Q: A lone tryptophan sits in the binding site of this target, a DUF2384 domain-containing protein from Oceanospirillaceae.

The target sequence is: MNSNQKQGSEALAAINALFPEVDIMTPAGNLSAVRKGVSGEALRSIVNIVGERNLIAKTIGKDVSTLSKSYRLKRLSPIASDNLIGTLRVYVRAVMIYDSVDVAKEWMNTSIPALGGEIPISLLDTHAGRELVNLTLRKIESGEYV

The starting 78-residue minibinder is: DPTVDKASNTFFLAYAKLKKEDLSEEERKKIVEEFEKAYKELLKYADENVKDEEEREKIKKEIEKLYKIYKKKIEALM

The predicted pose of the binder on its target:
């Protein structure tokens, strides 16, 4: 049991448990997890931890109404796994920066000038959108102005 | 605009700090004071560093809009 760890630490630990042999936040771990493929059971766990069923469904190319059919798959497709892990990595980075799931989720639902006024969560279903959000989060973490 | 981006990041960060449950009342007041000071310093920065009057006023209005949003969020926490 985590003694006095913040809610953010518990969510990150749950995510890390889904990928026990790698750190998906490293380039090598990301690649390894994508190549292994995300199981349907891992997908179910990700939905339970992150929420955002509409985002996750879009990310893996499914309608939200049929998302649960994917829980029975042995492995998601390579493209779906890549997209899902990419989205998950953005979630993890935000939680690490703000040290709170609630604050990170709030940021992801806030209109951000650096994103042209877009809401980060609306950008996570594409690789290009995830790259923009990751760049913004890195600038926030470093304190850069650009 | 980099100045507007800085305002957004600064104001959200102040709000995020105030959502932490383990802050004393003194710590909360200090963060609110820094938030108010940061707003004034950002407006002053725009006055001193943006030469074009039309662009300067646009930037200041965007900063003020962001300030009002976060001030309301912060007041809801207090």
């Amino acid at each position: 049991m985590n003694s006095n760890q913040k809610q953010g630490s518990e969510a990150l630990a749950a995510i890390n448990a889904l990928f026990p042999e790698v750190d998906i936040m490293t380039p090598a771990g990301n690649l390894s997890a994508v190549r292994k493929g995300v199981s349907g059971e891992a997908l179910r766990s990700i939905v339970n931890i992150v929420g955002e069923r509409n985002l996750i469904a879009k990310t893996i190319g499914k309608d939200v109404s049929t998302l649960s059919k994917s829980y029975r798959l042995k492995r998601l497709s390579p493209i779906a796994s890549d997209n899902l892990i990419g989205t998950l990595r953005v979630y993890v980075r935000a939680v690490m920066i703000y040290d709170s799931v609630d604050v990170a989720k709030e940021w992801m639902n806030t209109s951000i000038p650096a994103l042209g006024g877009e809401i980060p969560i609306s950008l996570l279903d594409t690789h290009a959108g995830r790259e923009l959000v990751n760049l913004t989060l890195r600038k926030i973490e470093s304190g850069e102005y650009v | 605009d980099p100045t507007v981006d800085k305002a957004s990041n600064t104001f959200f960060l102040a709000y995020a700090k105030l959502k932490k449950e383990d802050l004393s009342e003194e710590e909360r007041k200090k963060i609110v004071e820094e938030f108010e000071k940061a707003y004034k310093e950002l407006l002053k920065y725009a006055d001193e560093n943006v030469k074009d009057e039309e662009e300067r006023e646009k930037i200041k209005k965007e900063i003020e809009k962001l300030y009002k949003i976060y001030k309301k969020k912060i007041e809801a926490l207090m």

How do they meet?

A: Mainly through the binder's first helix, whose F12 rests against that tryptophan, W107, and the target's Y98 and V103. Every structure and binding outcome here is a computed prediction, not a measurement.

Q: Binder Y15, in that helix, touches and hydrogen-bonds to target E106. Would you expect Y15F to loosen the hold?

A: No, the predicted hold is about the same. F15 still lies against E106, so the hydroxyl seems dispensable. The starting design remains the current lead.

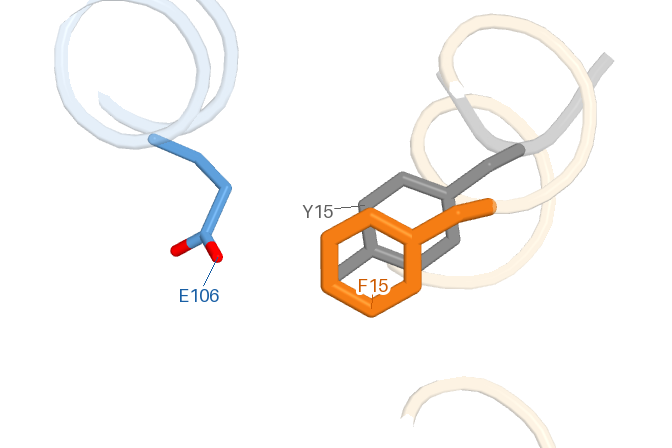
Y15F beside target E106, with the old side chain gray, the new one orange and the target blue. Here and below, any dashes link polar atoms that lie close in one sampled model; the text goes by what most predictions agree on, which may be fewer bonds.

Q: Binder P2 grazes target Y145 and V146, while K73, in the third helix, grazes E106. Would P2M with K73H be a step backward?

A: Yes, predicted binding worsens sharply. No reliable bound arrangement emerges, and such faint original contacts don't explain why.

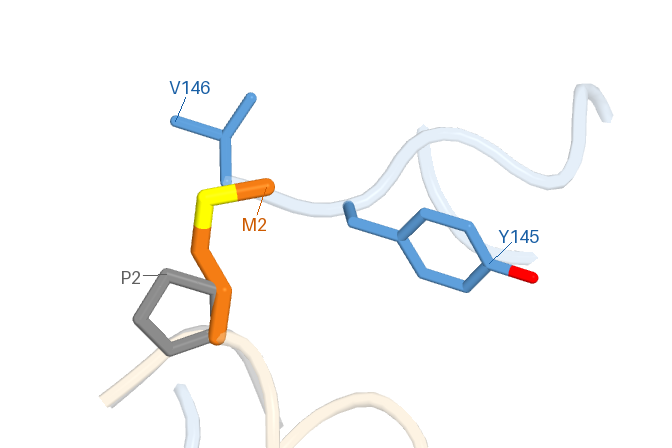
P2M, overlaid on the earlier pose, near target Y145 and V146.

Q: Binder K6 lies against target Y145. How would you describe the impact of K6L?

A: Negative, by prediction. L6 still meets Y145, so lysine's charge or flexibility may suit that aromatic ring better than a branched hydrocarbon does.

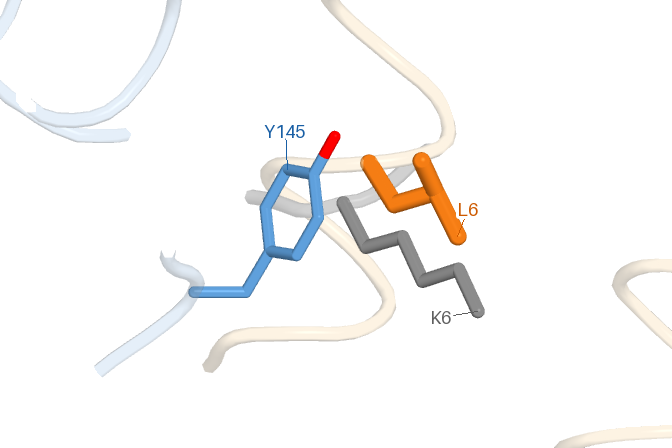
K6L beside target Y145.

Q: Binder N9 touches target I140, and K19 forms a salt bridge with target E106. Explain what N9Y with K19E does.

A: The pair greatly impairs modelled binding, leaving no dependable pose. E19 could repel E106, or tyrosine could be too bulky near I140; the effects can't be separated.

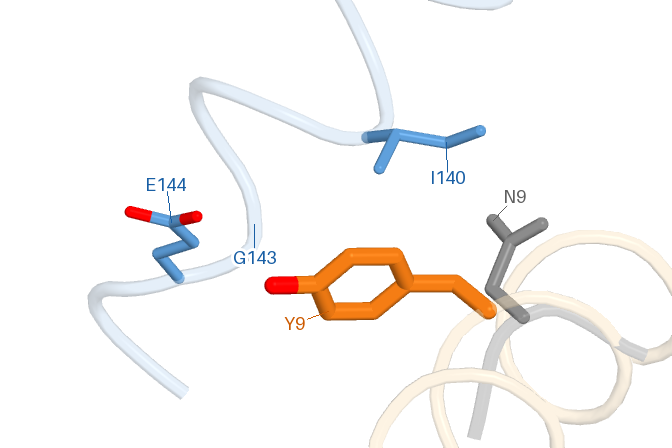
N9Y with target I140, G143 and E144.

Q: Binder A16 sits against target V103, and K73 only brushes E106. Would A16W with K73N loosen the hold?

A: Yes, the predicted hold is far looser, with no convincing placement. Tryptophan may not fit where alanine's methyl does, though K73N could contribute.

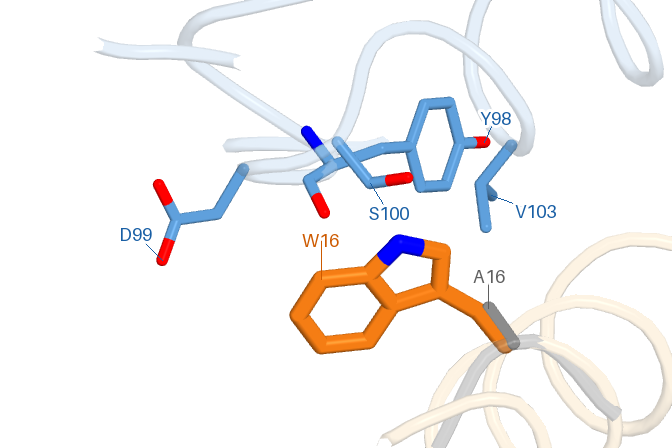
A16W, overlaid on the earlier pose, near target Y98, D99, S100 and V103.

Q: Binder F12 nestles among target Y98, V103 and W107. Would F12Y be a step backward?

A: Yes, a large one in the prediction, and the pose becomes uncertain. Only a hydroxyl is added, suggesting that this hydrophobic patch lacks either room or a hydrogen-bond partner for it.

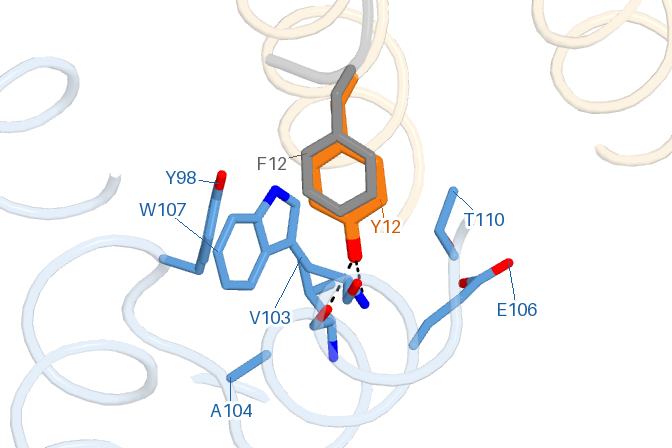
F12Y among target Y98, V103, E106 and W107.

Q: What impact does F12Y have on binding when joined by K6R, at the binder lysine touching target Y145?

A: A strongly negative one is predicted, again without a trustworthy pose. F12Y alone is enough for that, so this says little about arginine except that it offers no rescue.

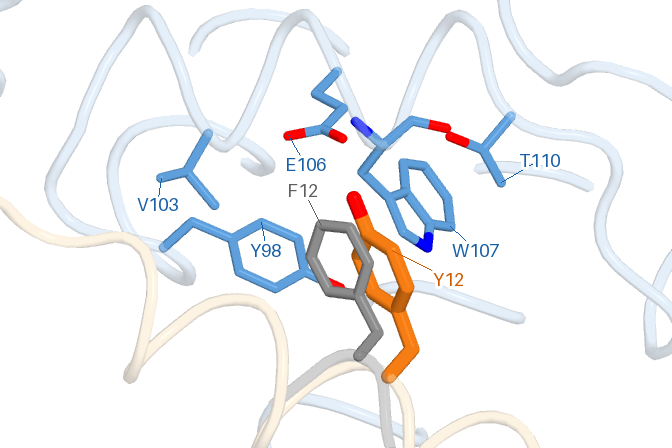
F12Y in the paired variant, with target Y98, V103 and W107.

Q: Binder D5 touches target A114 and hydrogen-bonds to its backbone, while K73 skims E106. Explain what D5M with K73H does.

A: It impairs predicted binding, and the binder shifts. M5 touches target A114, K139 and I140 but cannot keep the side-chain hydrogen bond. Binder N9 gains a hydrogen bond to target Y98, L13 meets Y98, and Y70 meets P113. Meanwhile binder V4 and S8 leave P113, and Y15 loses its bond to E106. Aspartate may help hold the helix in register, although D5M isn't isolated.

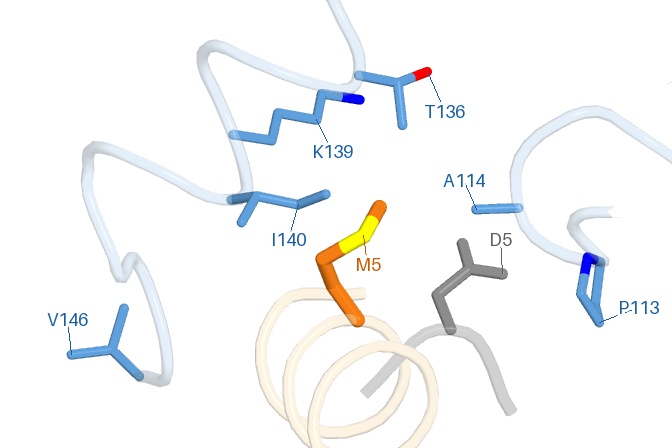
D5M with target P113, A114, K139 and I140.

Q: Would you expect A16F alone, at the binder's contact with target V103, to loosen the hold?

A: Yes, the modelled hold loosens greatly, and no reliable pose remains. Together with the tryptophan variant, this suggests the helix passes too close to the target here for a large ring.

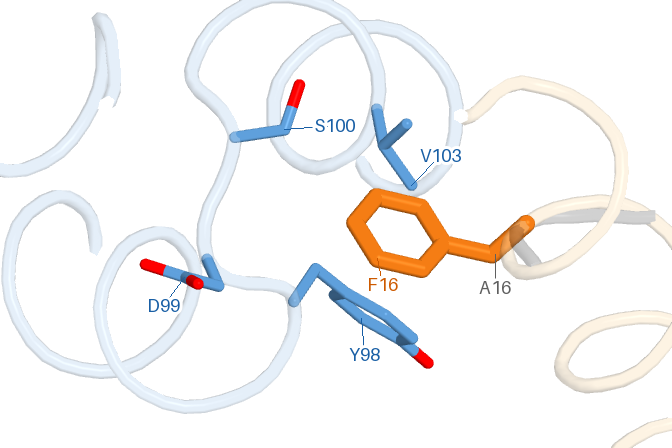
A16F, overlaid on the earlier pose, near target Y98, D99, S100 and V103.

Q: Binder K19 pairs with target E106, and L66, in the third helix, leans on target P113. Would K19S with L66A be a step backward?

A: Yes, computed binding is far worse, with no clear docking position. Shortening both side chains probably sacrifices a salt bridge and hydrophobic contact, but their shares are unknown.

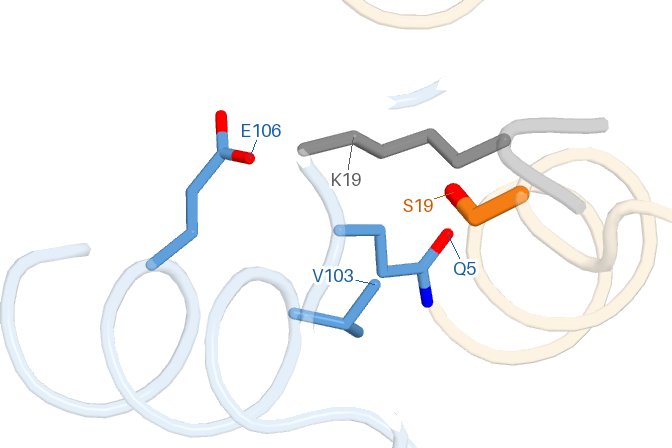
K19S with target Q5, V103 and E106.

Q: Binder N9 touches target I140. How would you describe the impact of N9H?

A: Positive, the prediction says, and this variant replaces the starting design as the current lead. H9 keeps I140 and also reaches target Y145. Its compact ring plausibly spans the two while remaining polar.

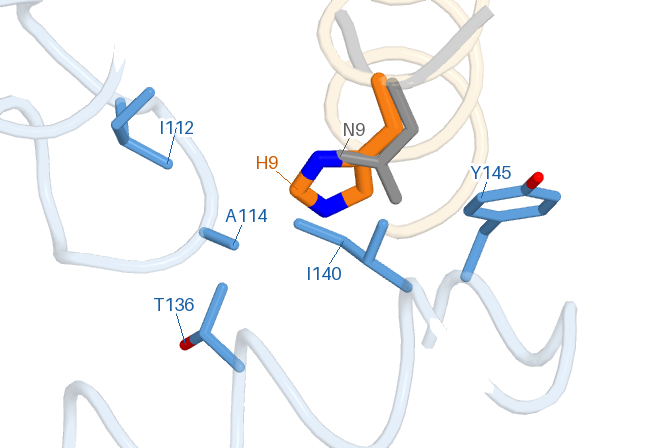
N9H with target A114, I140 and Y145.

Q: In this lead, binder S8 touches target P113, and K73 forms a salt bridge with E106. Explain what S8K with K73Y does.

A: It severely impairs predicted binding, and the placement becomes unreliable. Lysine may crowd P113, while tyrosine cannot keep the salt bridge. Either could matter.

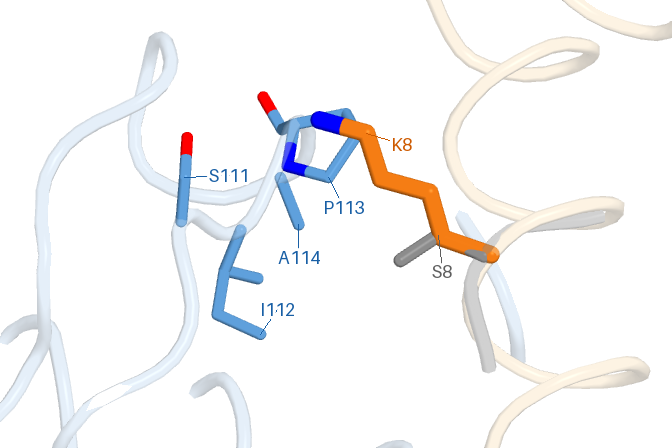
S8K, overlaid on the earlier pose, near target S111, I112, P113 and A114.

Q: Binder K20, ending the first helix, grazes target Q5, and E21, in the following loop, touches target N2. Would K20Y with E21G loosen the hold?

A: No, the predicted hold tightens greatly, and both changes join H9 in the current lead. Y20 lies against target D102, V103 and E106, hydrogen-bonds to E106, and makes a backbone hydrogen bond with N4. G21 only brushes N4, and binder Y15 loses its bond to E106. Tyrosine's broad ring and polar tip seem to suit this surface, but glycine may also help by freeing the loop, so the credit belongs to the pair.

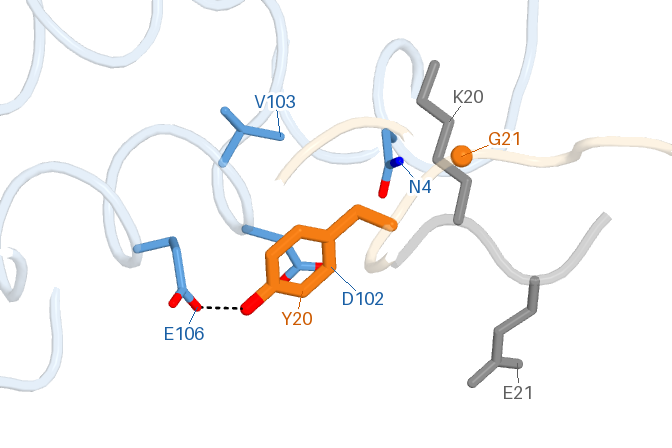
K20Y and E21G, with the old binder overlaid on the new pose, near target N4, D102, V103 and E106.

Q: Binder loop residue D22 skims target S3, and E25, in the second helix, has no lasting target contact. Would D22N with E25P be a step backward?

A: No, more like standing still in the prediction, so the current lead stays. Neither new residue steadily touches the target, which probably explains it.

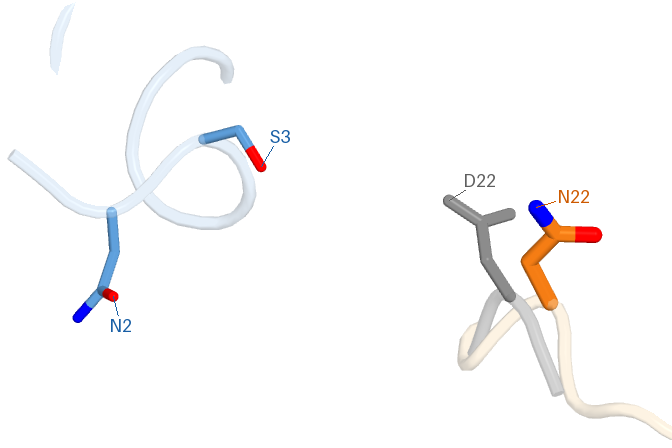
D22N near target N2 and S3.

Q: Binder Y45, also in the second helix, is off the interface. How would you describe the impact of Y45F?

A: Negligible, as modelled, and it isn't kept. F45 is also out of contact, so the target presumably has no use for that hydroxyl.

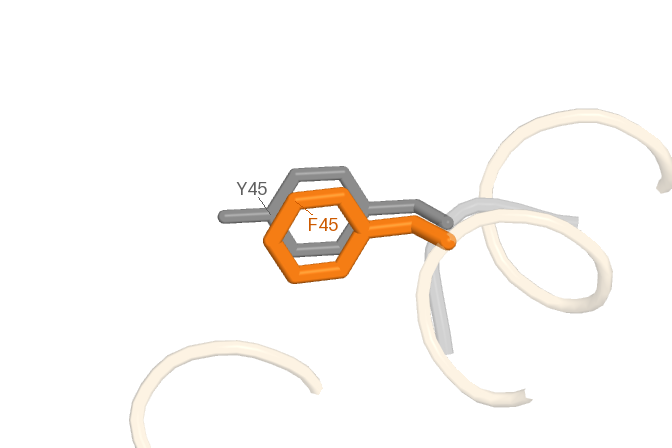
Y45F, with no target residue close enough to draw.

Q: Binder L18 is in the first helix but makes no persistent target contact. Explain what L18I does.

A: It leaves predicted binding essentially unchanged and isn't carried forward. I18 stays off the target too. Binder Y15 regains its hydrogen bond to E106, again suggesting that this bond matters little.

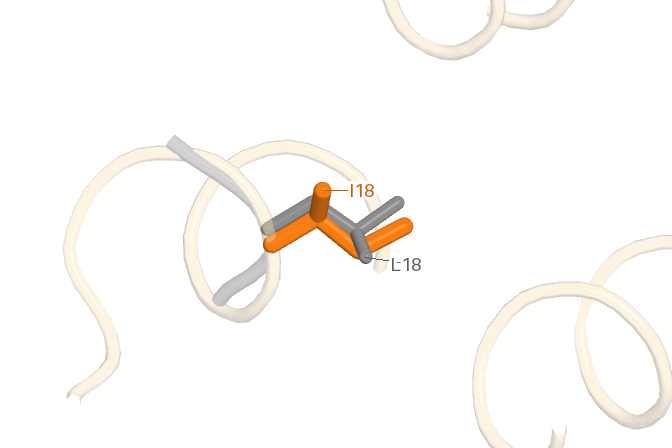
L18I, with no target residue in drawing range.

Q: Binder D5 now touches target Y145 as well as A114, whose backbone it still bonds, and L13 rests on target Y98. Would D5E with L13R loosen the hold?

A: Yes, it is predicted to loosen. E5 touches both neighbours but loses the hydrogen bond, and R13 has no stable target contact. Glutamate may be too long for that bond, and leucine's hydrophobic contact may be missed; neither change is isolated.

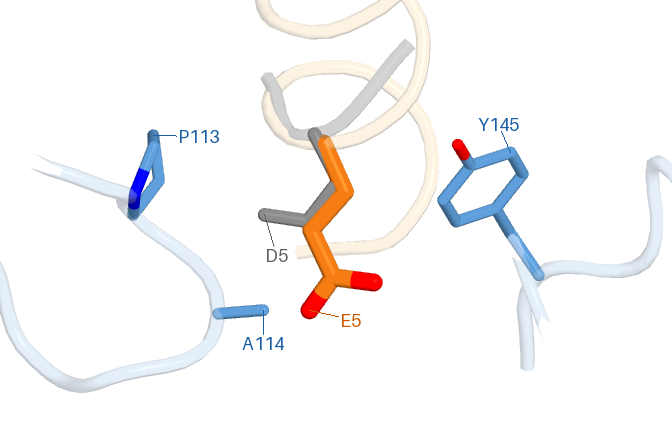
D5E with target P113, A114 and Y145.

Q: Binder H9 now touches target Y98, I140 and Y145, while Y20 engages N4, D102, V103 and E106. Would H9V with Y20R be a step backward?

A: Yes, predicted binding worsens greatly. V9 keeps I140 and Y145 but loses Y98, and R20 trades tyrosine's contacts for target D99 and S100. Binder F12 leaves E106, and A16 leaves V103. Binder Y15 and K73 bond to E106 and K19 meets V103, without making up the loss. Both rings may supply a fit their replacements lack, though the blame can't be divided.

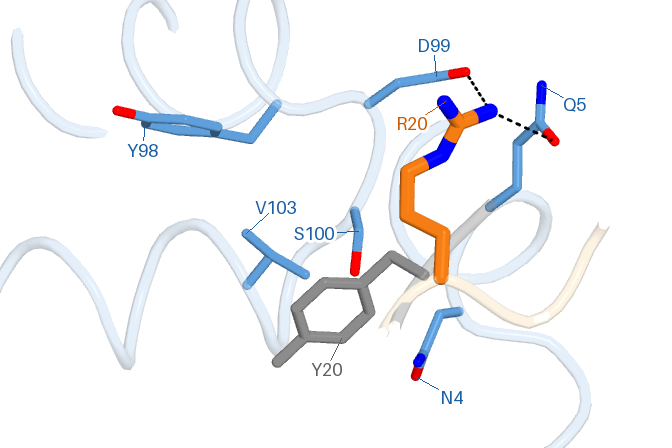
Y20R, with the old binder overlaid on the new pose, near target N4, D99, S100 and V103.

Q: Which design is best overall?

A: The one carrying N9H, K20Y and E21G. It is predicted to bind far better than the start, with a confidently modelled interface.

Its sequence is: DPTVDKASHTFFLAYAKLKYGDLSEEERKKIVEEFEKAYKELLKYADENVKDEEEREKIKKEIEKLYKIYKKKIEALM

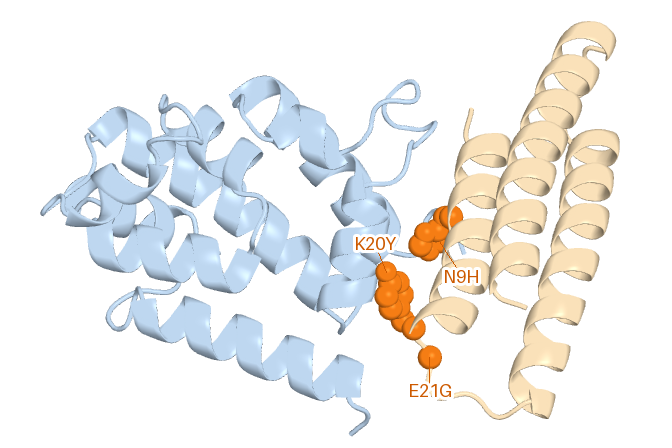
The whole final complex, target pale blue and binder pale orange, with side chains that differ from the start as orange spheres.

Q: What does this target want from a binder?

A: The predictions favor a helix with phenylalanine at 12 against target Y98, V103 and W107, and a small residue at 16 facing V103. They favor histidine at 9 beside I140 and Y145, lysine over leucine at 6, and tyrosine at 20, paired with glycine at 21, to engage D102, V103 and E106.

With less certainty, since these positions only change in pairs, they favor keeping binder D5 for the target's A114 backbone, L13 for Y98, a positive K19 for E106, and a small S8 and hydrophobic L66 for P113. They tolerate conservative changes at binder positions 15, 18 and 45, but argue strongly against a hydroxyl on the ring at 12 or aromatic bulk at 16.